Side-chain changes in a minibinder against an AraC family protein

The target was an AraC family ligand binding domain-containing protein from Bacteroidaceae.

Target sequence: MTRLPRHRVSDISETGIRLRLFSPDNIRETPVNYVHQDDYYIFGFIESGTCNIRIDFKDYELAVNKTALILPGQVHCFTHSDQLSAYLLMIDSVFVEETSQRAFEQYTLTSQLICLSPQQQFSIAAITSSP

Starting binder sequence: MKPKYISRKEFKELISELRELVKELEKFNDDDDDDDDDDDDDDDRAFFKKIARSRAKKILKKLYDIMDPGSN

This is the structural model for those sequences.
């Protein structure tokens, strides 16, 4: 099979919005570890732990100081995770206005991650235990 | 060119909005299955879809403001 799987938000959510929660305690929610693409946006927000993801043939390590954006059509897979606590927000592209689509596309030309500012990275660990 | 940075306050606000969205999306899971009143009103389900979508759009705007070159 030479074609990549393509996931649609409407196949997994009636609202067009899906939010997956990962935690070390919930082994039934695991990241997708095969190469695929989606027709929706993905935003990953790490509360604790780490994970690795390959996006468009580049490898990234995600941690609490980094948030990832994956555009519709970007080929990706999760390759490894360690004690991951995170939110994975999936949003149908029909809910993303064209100006935002362009901004996200331009952003990914130079970066794939949003990083917490260096002077605040250690303080995130001090406050993340407050549910 | 450096990647955009998010402040601690912005990150906490995003997490808070995500937690609210979880609550809103959970309303579409198996609700009470006691529905013997045949006065079925699907307007409520459509309304809750709009609320969840509106919150998702609010989260998107926060992300756009962070990623837009003109933002702080």

Nothing was measured; all structures and effects on binding were computed predictions.

The first candidate was Lys49Arg, in the binder's second helix, where lysine touched target Thr15 and formed a salt bridge with Glu14. Predicted binding stayed about level with the starting design, which remained the baseline. Arginine kept both interactions, suggesting that either positive side chain served.

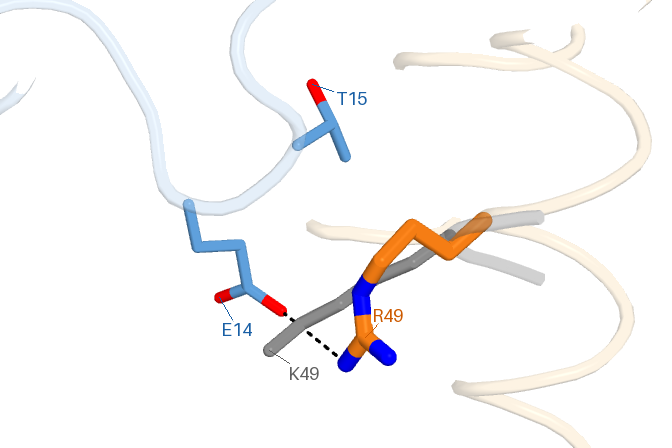
Lys49Arg near target Glu14 and Thr15, with the old side chain gray, the new one orange and target residues blue. Only one of the repeated predictions is pictured each time, with dashes for its possible hydrogen bonds; the discussion ignores those that don't recur across predictions.

Lys49Glu reversed the charge facing target Glu14. Modelled binding weakened relative to the baseline. No reliable bound structure emerged, but replacing a salt bridge with two repelling acids was a likely cause.

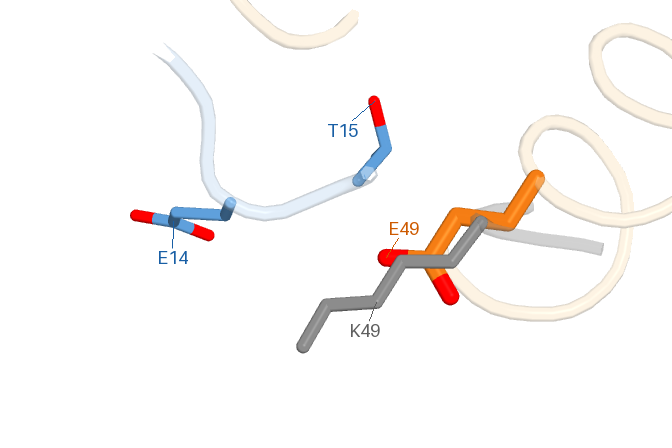
Lys49Glu near target Glu14 and Thr15.

Lys4Trp + Ser7Tyr + Leu60Phe changed a strand residue lying against target Tyr107, a loop residue grazing Leu116 and Gln120, and a second-helix leucine among target Phe43, Ile91, Val96 and Phe104. The variant was predicted to bind far less strongly. Its placement was uncertain, and none of the three added rings could be blamed individually.

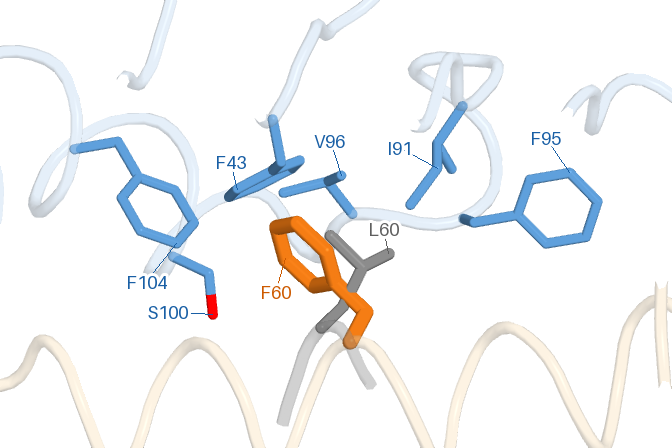
Leu60Phe among target Phe43, Ile91, Val96 and Phe104.

Ile6Thr + Ser7Phe + Leu63Lys altered the same loop residue, the strand isoleucine against target Ile114 and Leu116, and a second-helix leucine against target Phe43, Phe45 and Phe104. The combination sharply reduced computed affinity. No dependable complex was obtained; placing a charge among aromatic rings and making the strand more polar were both plausible costs.

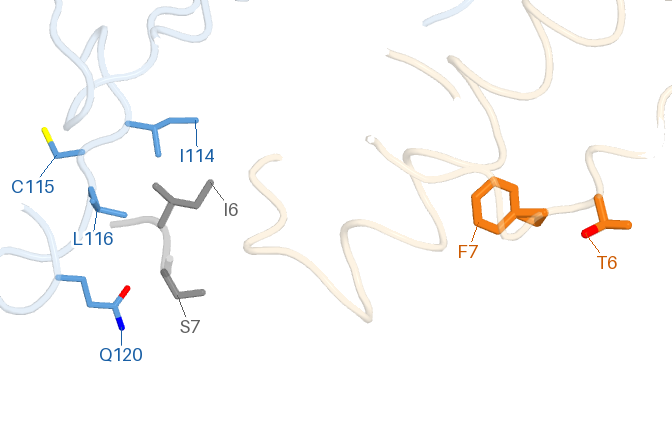
Ile6Thr + Ser7Phe superimposed on the baseline structure, near target Ile114, Leu116 and Gln120.

Lys12Asp + Glu24Ala + Met67Val came next. In the first helix, Lys12 touched target Ile127 and Glu24 had no lasting partner; in the second, Met67 met target Leu69, Phe104, Tyr107 and Ile114. Binding rose in the model, and this candidate became the baseline. Val67 exchanged target Leu69 for Ala103, while Asp12 and Ala24 made no persistent contact. Binder Leu21 also reached target Ile17. A compact hydrophobe may have suited position 67, and alanine favors helices, but the contributions were not separated.

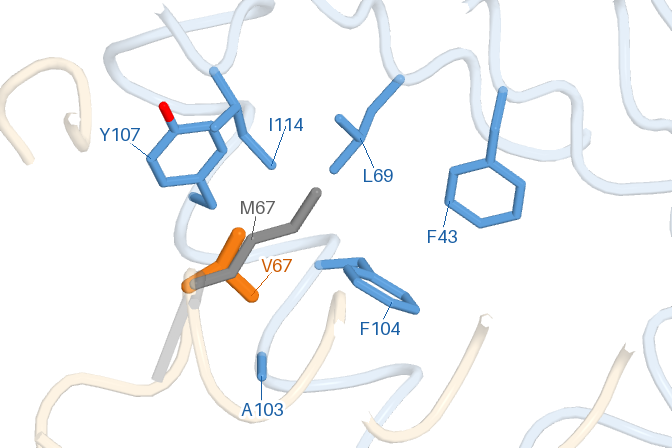
Met67Val near target Ala103, Phe104, Tyr107 and Ile114.

Val22Ile + Lys57Gln + Val67Glu changed that new valine, a first-helix valine against target Leu19, Leu21 and Tyr87, and a second-helix lysine on target Phe95. Predicted binding dropped steeply. Ile22 kept its partners and Gln57 hydrogen-bonded to the backbone of target Phe95, but Glu67 retained only Tyr107. A charge on this hydrophobic patch was the likeliest liability.

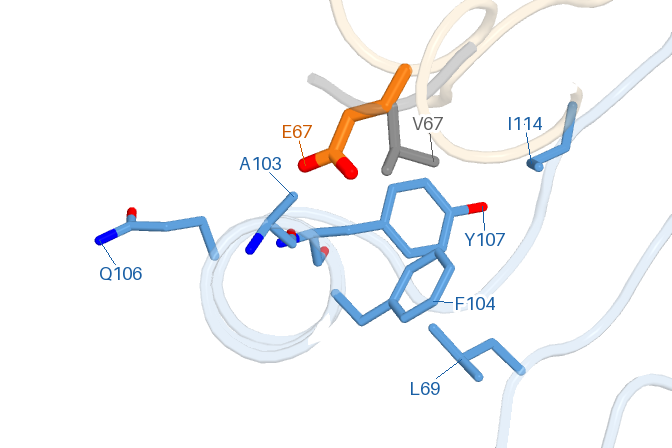
Val67Glu near target Ala103, Phe104, Tyr107 and Ile114.

Leu60Phe was then tested alone, replacing a leucine that now touched target Phe43, Ile91, Phe95 and Val96. Modelled binding improved, and the change entered the baseline. The ring gave up Phe95 but added target Tyr41, Leu69, Leu89 and Phe104, apparently filling the hydrophobic pocket more completely. The earlier loss with Phe60 therefore probably arose from the accompanying changes at binder positions 4 and 7, although the background also differed.

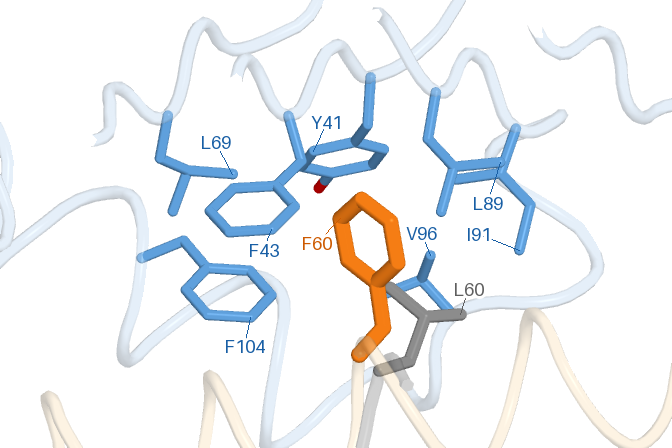
Leu60Phe among target Tyr41, Phe43, Leu69, Leu89 and Phe104.

Met1Ile + Lys4Phe + Phe60His replaced that ring, the strand lysine against target Tyr107 and Ile114, and the terminal methionine against target Lys58 and Leu109 to Ser111. The variant was expected to bind much less strongly. His60 hydrogen-bonded to the backbone of target Glu97 but reached less of the pocket, Ile1 only brushed Thr110, and binder Lys2 and Pro3 lost contacts. Both the polar ring and the loosened terminus may have contributed.

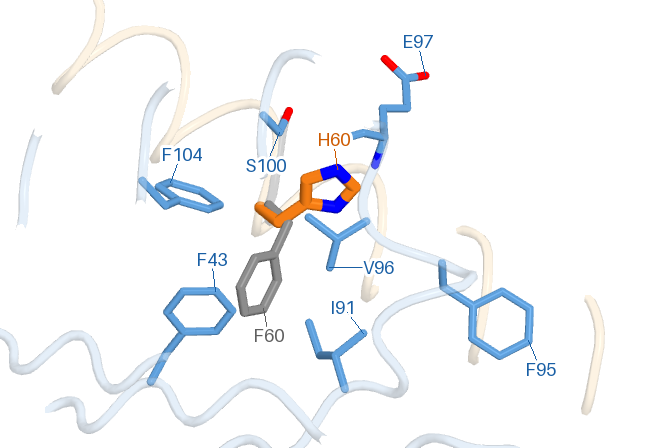
Phe60His near target Phe43, Val96, Glu97 and Phe104.

Val22Asp changed the first-helix valine then resting on target Leu19 and Tyr87. It was computed to reduce affinity. Aspartate lay against target Leu19 and Leu21, where its charge probably lost hydration without gaining a partner.

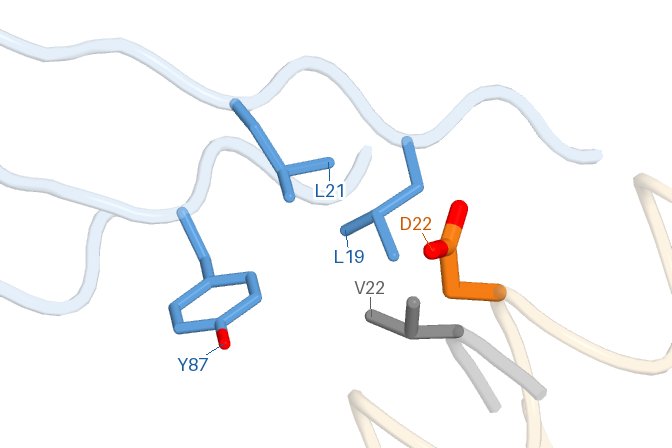
Val22Asp near target Leu19, Leu21 and Tyr87.

Met1Leu + Leu21Met + Phe60Val altered the terminus, a first-helix leucine on target Leu89, and the pocket ring. Binding fell in the model. Met21 preserved its contact, but Leu1 only skimmed target Thr110 and Val60 reached just Val96 and Phe104. An underfilled pocket was a reasonable explanation, again confounded by losses at the terminus.

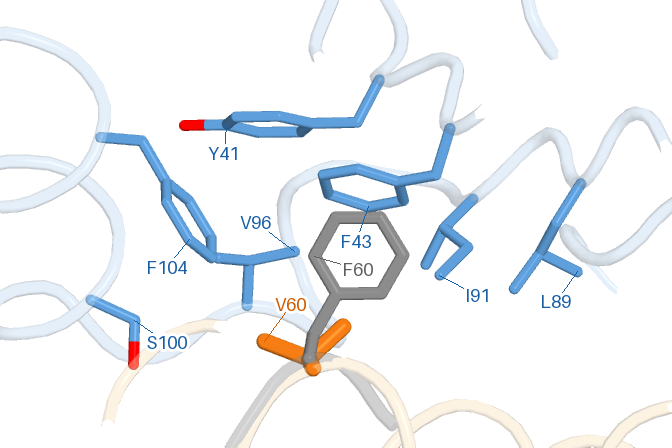
Phe60Val among target Phe43, Ile91, Val96 and Phe104.

Leu25Ala + Ile59Leu + Tyr64Phe involved both helices. Leu25 touched target Ile17 and Leu19, Ile59 touched Leu89, and Tyr64 lay along Thr99, Ser100, Ala103 and Phe104. Predicted binding stayed roughly level, and the baseline was retained. Ala25 and Leu59 made only glancing contacts, while Phe64 kept all its partners except Phe104. The tyrosine hydroxyl seemed dispensable, but the contacts did not explain why looser packing cost so little.

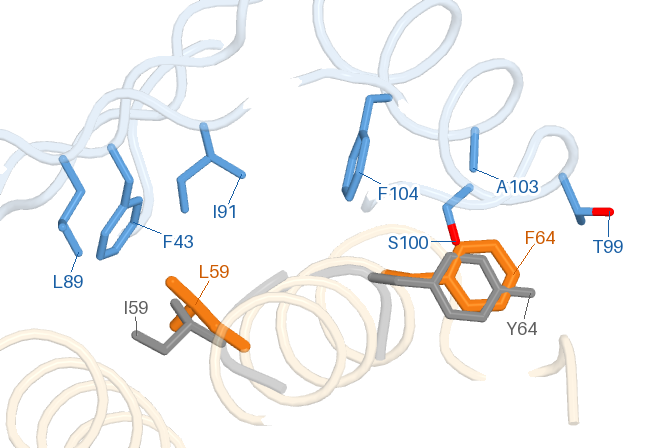
Tyr64Phe + Ile59Leu near target Leu89, Thr99, Ser100 and Ala103.

In Lys2Leu + Arg53Lys + Leu63Phe, the original Lys2 backbone hydrogen-bonded to target Ser111, Arg53 in the second helix bonded to the Thr15 backbone and touched Phe95, and Leu63 met Phe43 and Phe104. Modelled binding weakened greatly. Both hydrogen bonds disappeared, although Phe63 added target Phe45, Thr67 and Ile114. The lost bonds may have outweighed the extra packing, or the ring may have crowded its site.

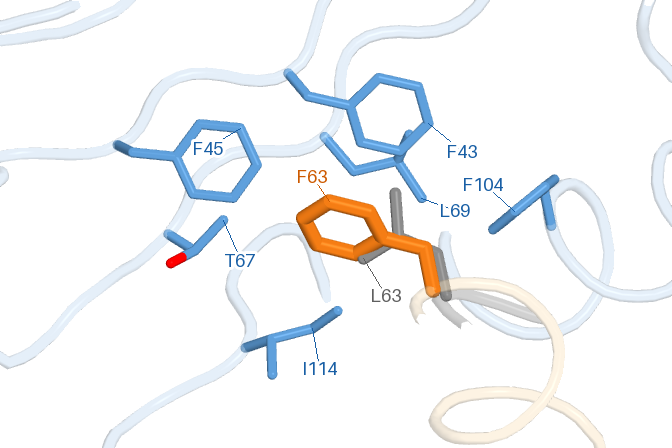
Leu63Phe among target Phe43, Phe45, Thr67, Phe104 and Ile114.

Ala56Trp + Tyr64Met + Val67Leu changed a second-helix alanine against target Ile17 and two residues that shared target Ala103 and Phe104. The variant was predicted to bind far more weakly. It could not be placed reliably; tryptophan may have been too large for the space alanine occupied, though it was not tested alone.

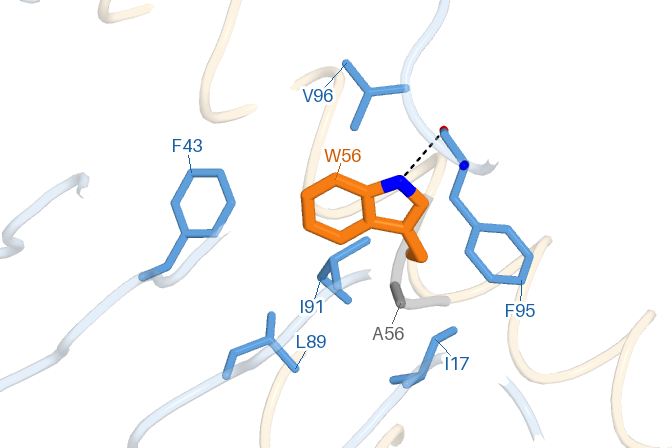
Ala56Trp near target Ile17, Ile91 and Phe95.

Leu63Met changed only the leucine against target Phe43 and Phe104. It lowered computed affinity. Methionine additionally reached target Phe45 and Thr67, while binder Met1 lost contacts elsewhere. The local contacts did not explain the decline, although ordering a more flexible side chain may have carried a cost.

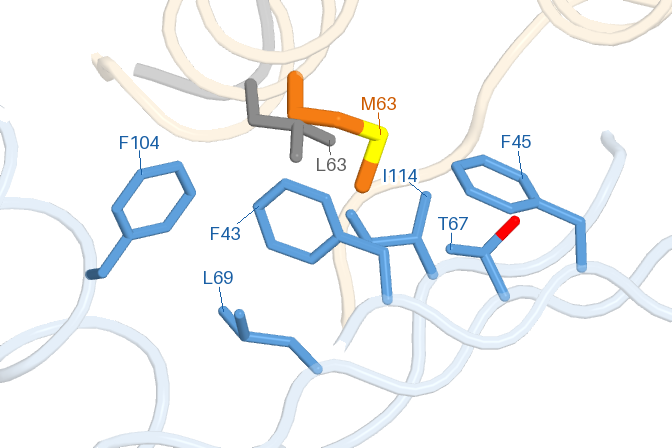
Leu63Met among target Phe43, Phe45, Thr67 and Phe104.

Arg53Glu + Ile66Val + Val67Pro replaced the arginine bonded to target Thr15, a second-helix isoleucine on target Ile114, and the valine against target Ala103, Phe104 and Tyr107. Binding fell sharply in the model. The bound arrangement was unresolved. Glutamate could not donate arginine's hydrogen bond and may have repelled target Glu14, while proline may have distorted the helix end.

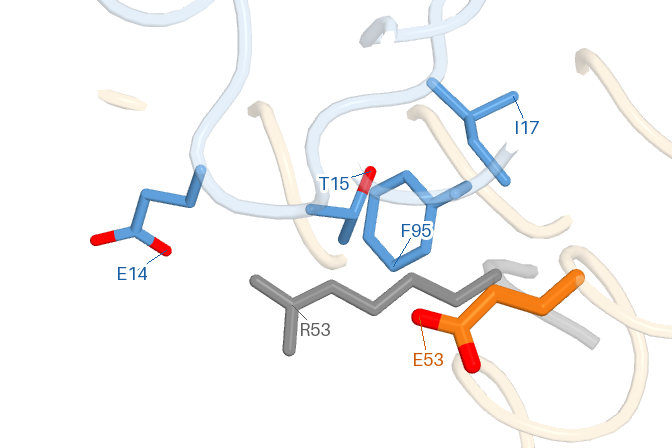
Arg53Glu near target Glu14, Thr15 and Phe95.

Leu25Ala + Ala52Ser + Ile66Val changed the leucine on target Ile17 and Leu19, a second-helix alanine grazing Ile17, and the isoleucine on Ile114. Predicted binding dropped heavily. No trustworthy structure was available to explain it. Leu25Ala had been tolerated in another combination, which pointed toward the polar Ser52, the shorter Val66 or a cumulative loss of packing.

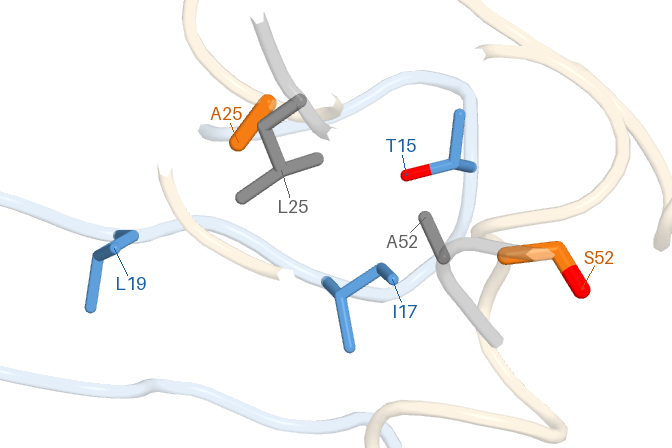
Leu25Ala + Ala52Ser superimposed on the baseline structure, near target Thr15, Ile17 and Leu19.

Tyr5Asn + Leu18Tyr + Lys57Leu altered the strand tyrosine over target Cys115, Ser117 and Pro118, a first-helix leucine against Phe45, Tyr87 and Leu89, and the lysine on Phe95. Modelled binding was much weaker than the baseline. The geometry remained uncertain; lost ring packing on the strand and crowding at binder position 18 were possible causes.

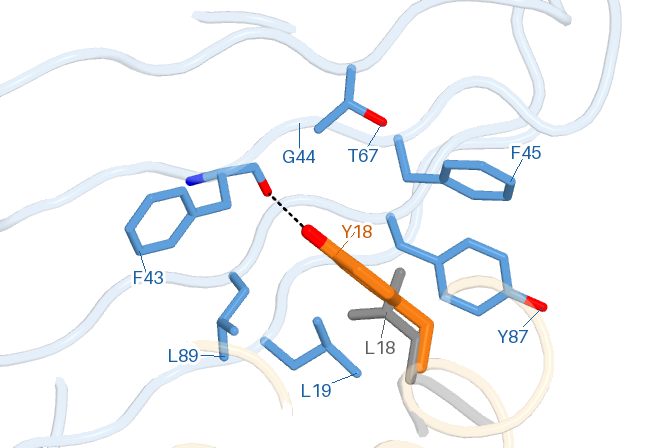
Leu18Tyr among target Phe45, Tyr87 and Leu89.

Leu18Pro + Leu21Val + Tyr64Phe changed the same leucine, its neighbor on target Leu89, and the tyrosine along the target helix bearing Ser100. The variant was expected to bind far less strongly. Pro18 and Val21 both lost target Leu89, the latter shifting to Leu19, and Phe64 kept only Ser100 and Phe104. Proline within the first helix was the main suspect, since Tyr64Phe had appeared in a neutral candidate.

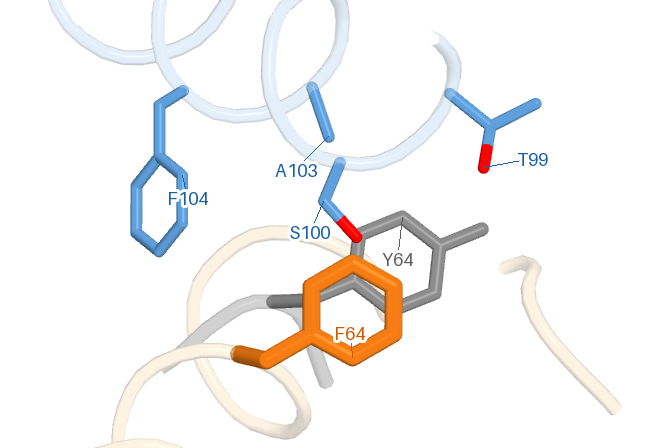
Tyr64Phe near target Thr99, Ser100, Ala103 and Phe104.

Ile15Leu changed a first-helix residue resting on target Phe45. It enhanced computed affinity and was kept. Leucine touched both Phe45 and Tyr87, and binder Leu21, Val22 and Ile59 gained contacts with target Leu19, Leu21 and Phe43, respectively. Moving the side-chain branch away from the backbone probably helped the helix settle against the target.

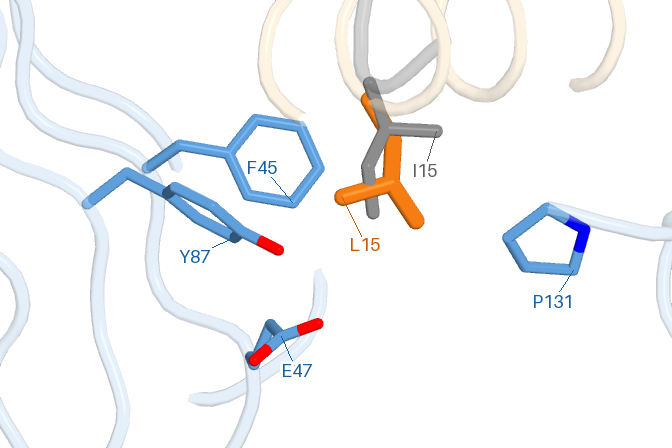
Ile15Leu near target Phe45, Glu47 and Tyr87.

The best design carried Lys12Asp + Ile15Leu + Glu24Ala + Leu60Phe + Met67Val. It was predicted to bind far better than the start, with a confidently modelled interface.

Final binder sequence: MKPKYISRKEFDELLSELRELVKALEKFNDDDDDDDDDDDDDDDRAFFKKIARSRAKKIFKKLYDIVDPGSN

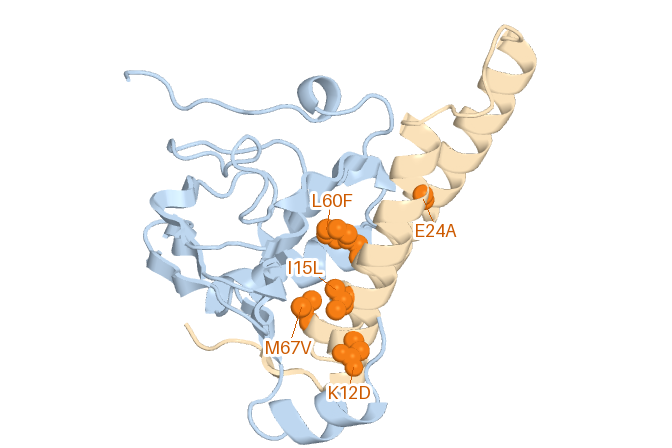
The final complex, with the target pale blue, the binder pale orange and side chains differing from the start as orange spheres.

Overall, the predictions favored closely fitted hydrophobic side chains on both binder helices. The clearest preferences were phenylalanine at 60, in the pocket around target Phe43, Ile91 and Phe104, and leucine at 15, against target Phe45 and Tyr87. Leucine at 18 and 63 and valine at 22 and 67 extended this surface, although Val67 was supported only as part of a combination. Around that core, the favored design paired the backbone of binder residues 4 to 6 with target Leu113, Cys115 and Ser117, bonded Arg53 to the target Thr15 backbone, and formed salt bridges from Arg19, Arg45 and Lys61 to target Glu47, Glu14 and Glu97, respectively. Either lysine or arginine suited binder position 49.

Single changes argued against acids at binder positions 22 and 49 and methionine at 63. Less directly, combinations argued against charges at 63 or 67, small or polar residues at 60, large rings at 4, 7, 18 or 56, replacement of Arg53, and proline in either helix.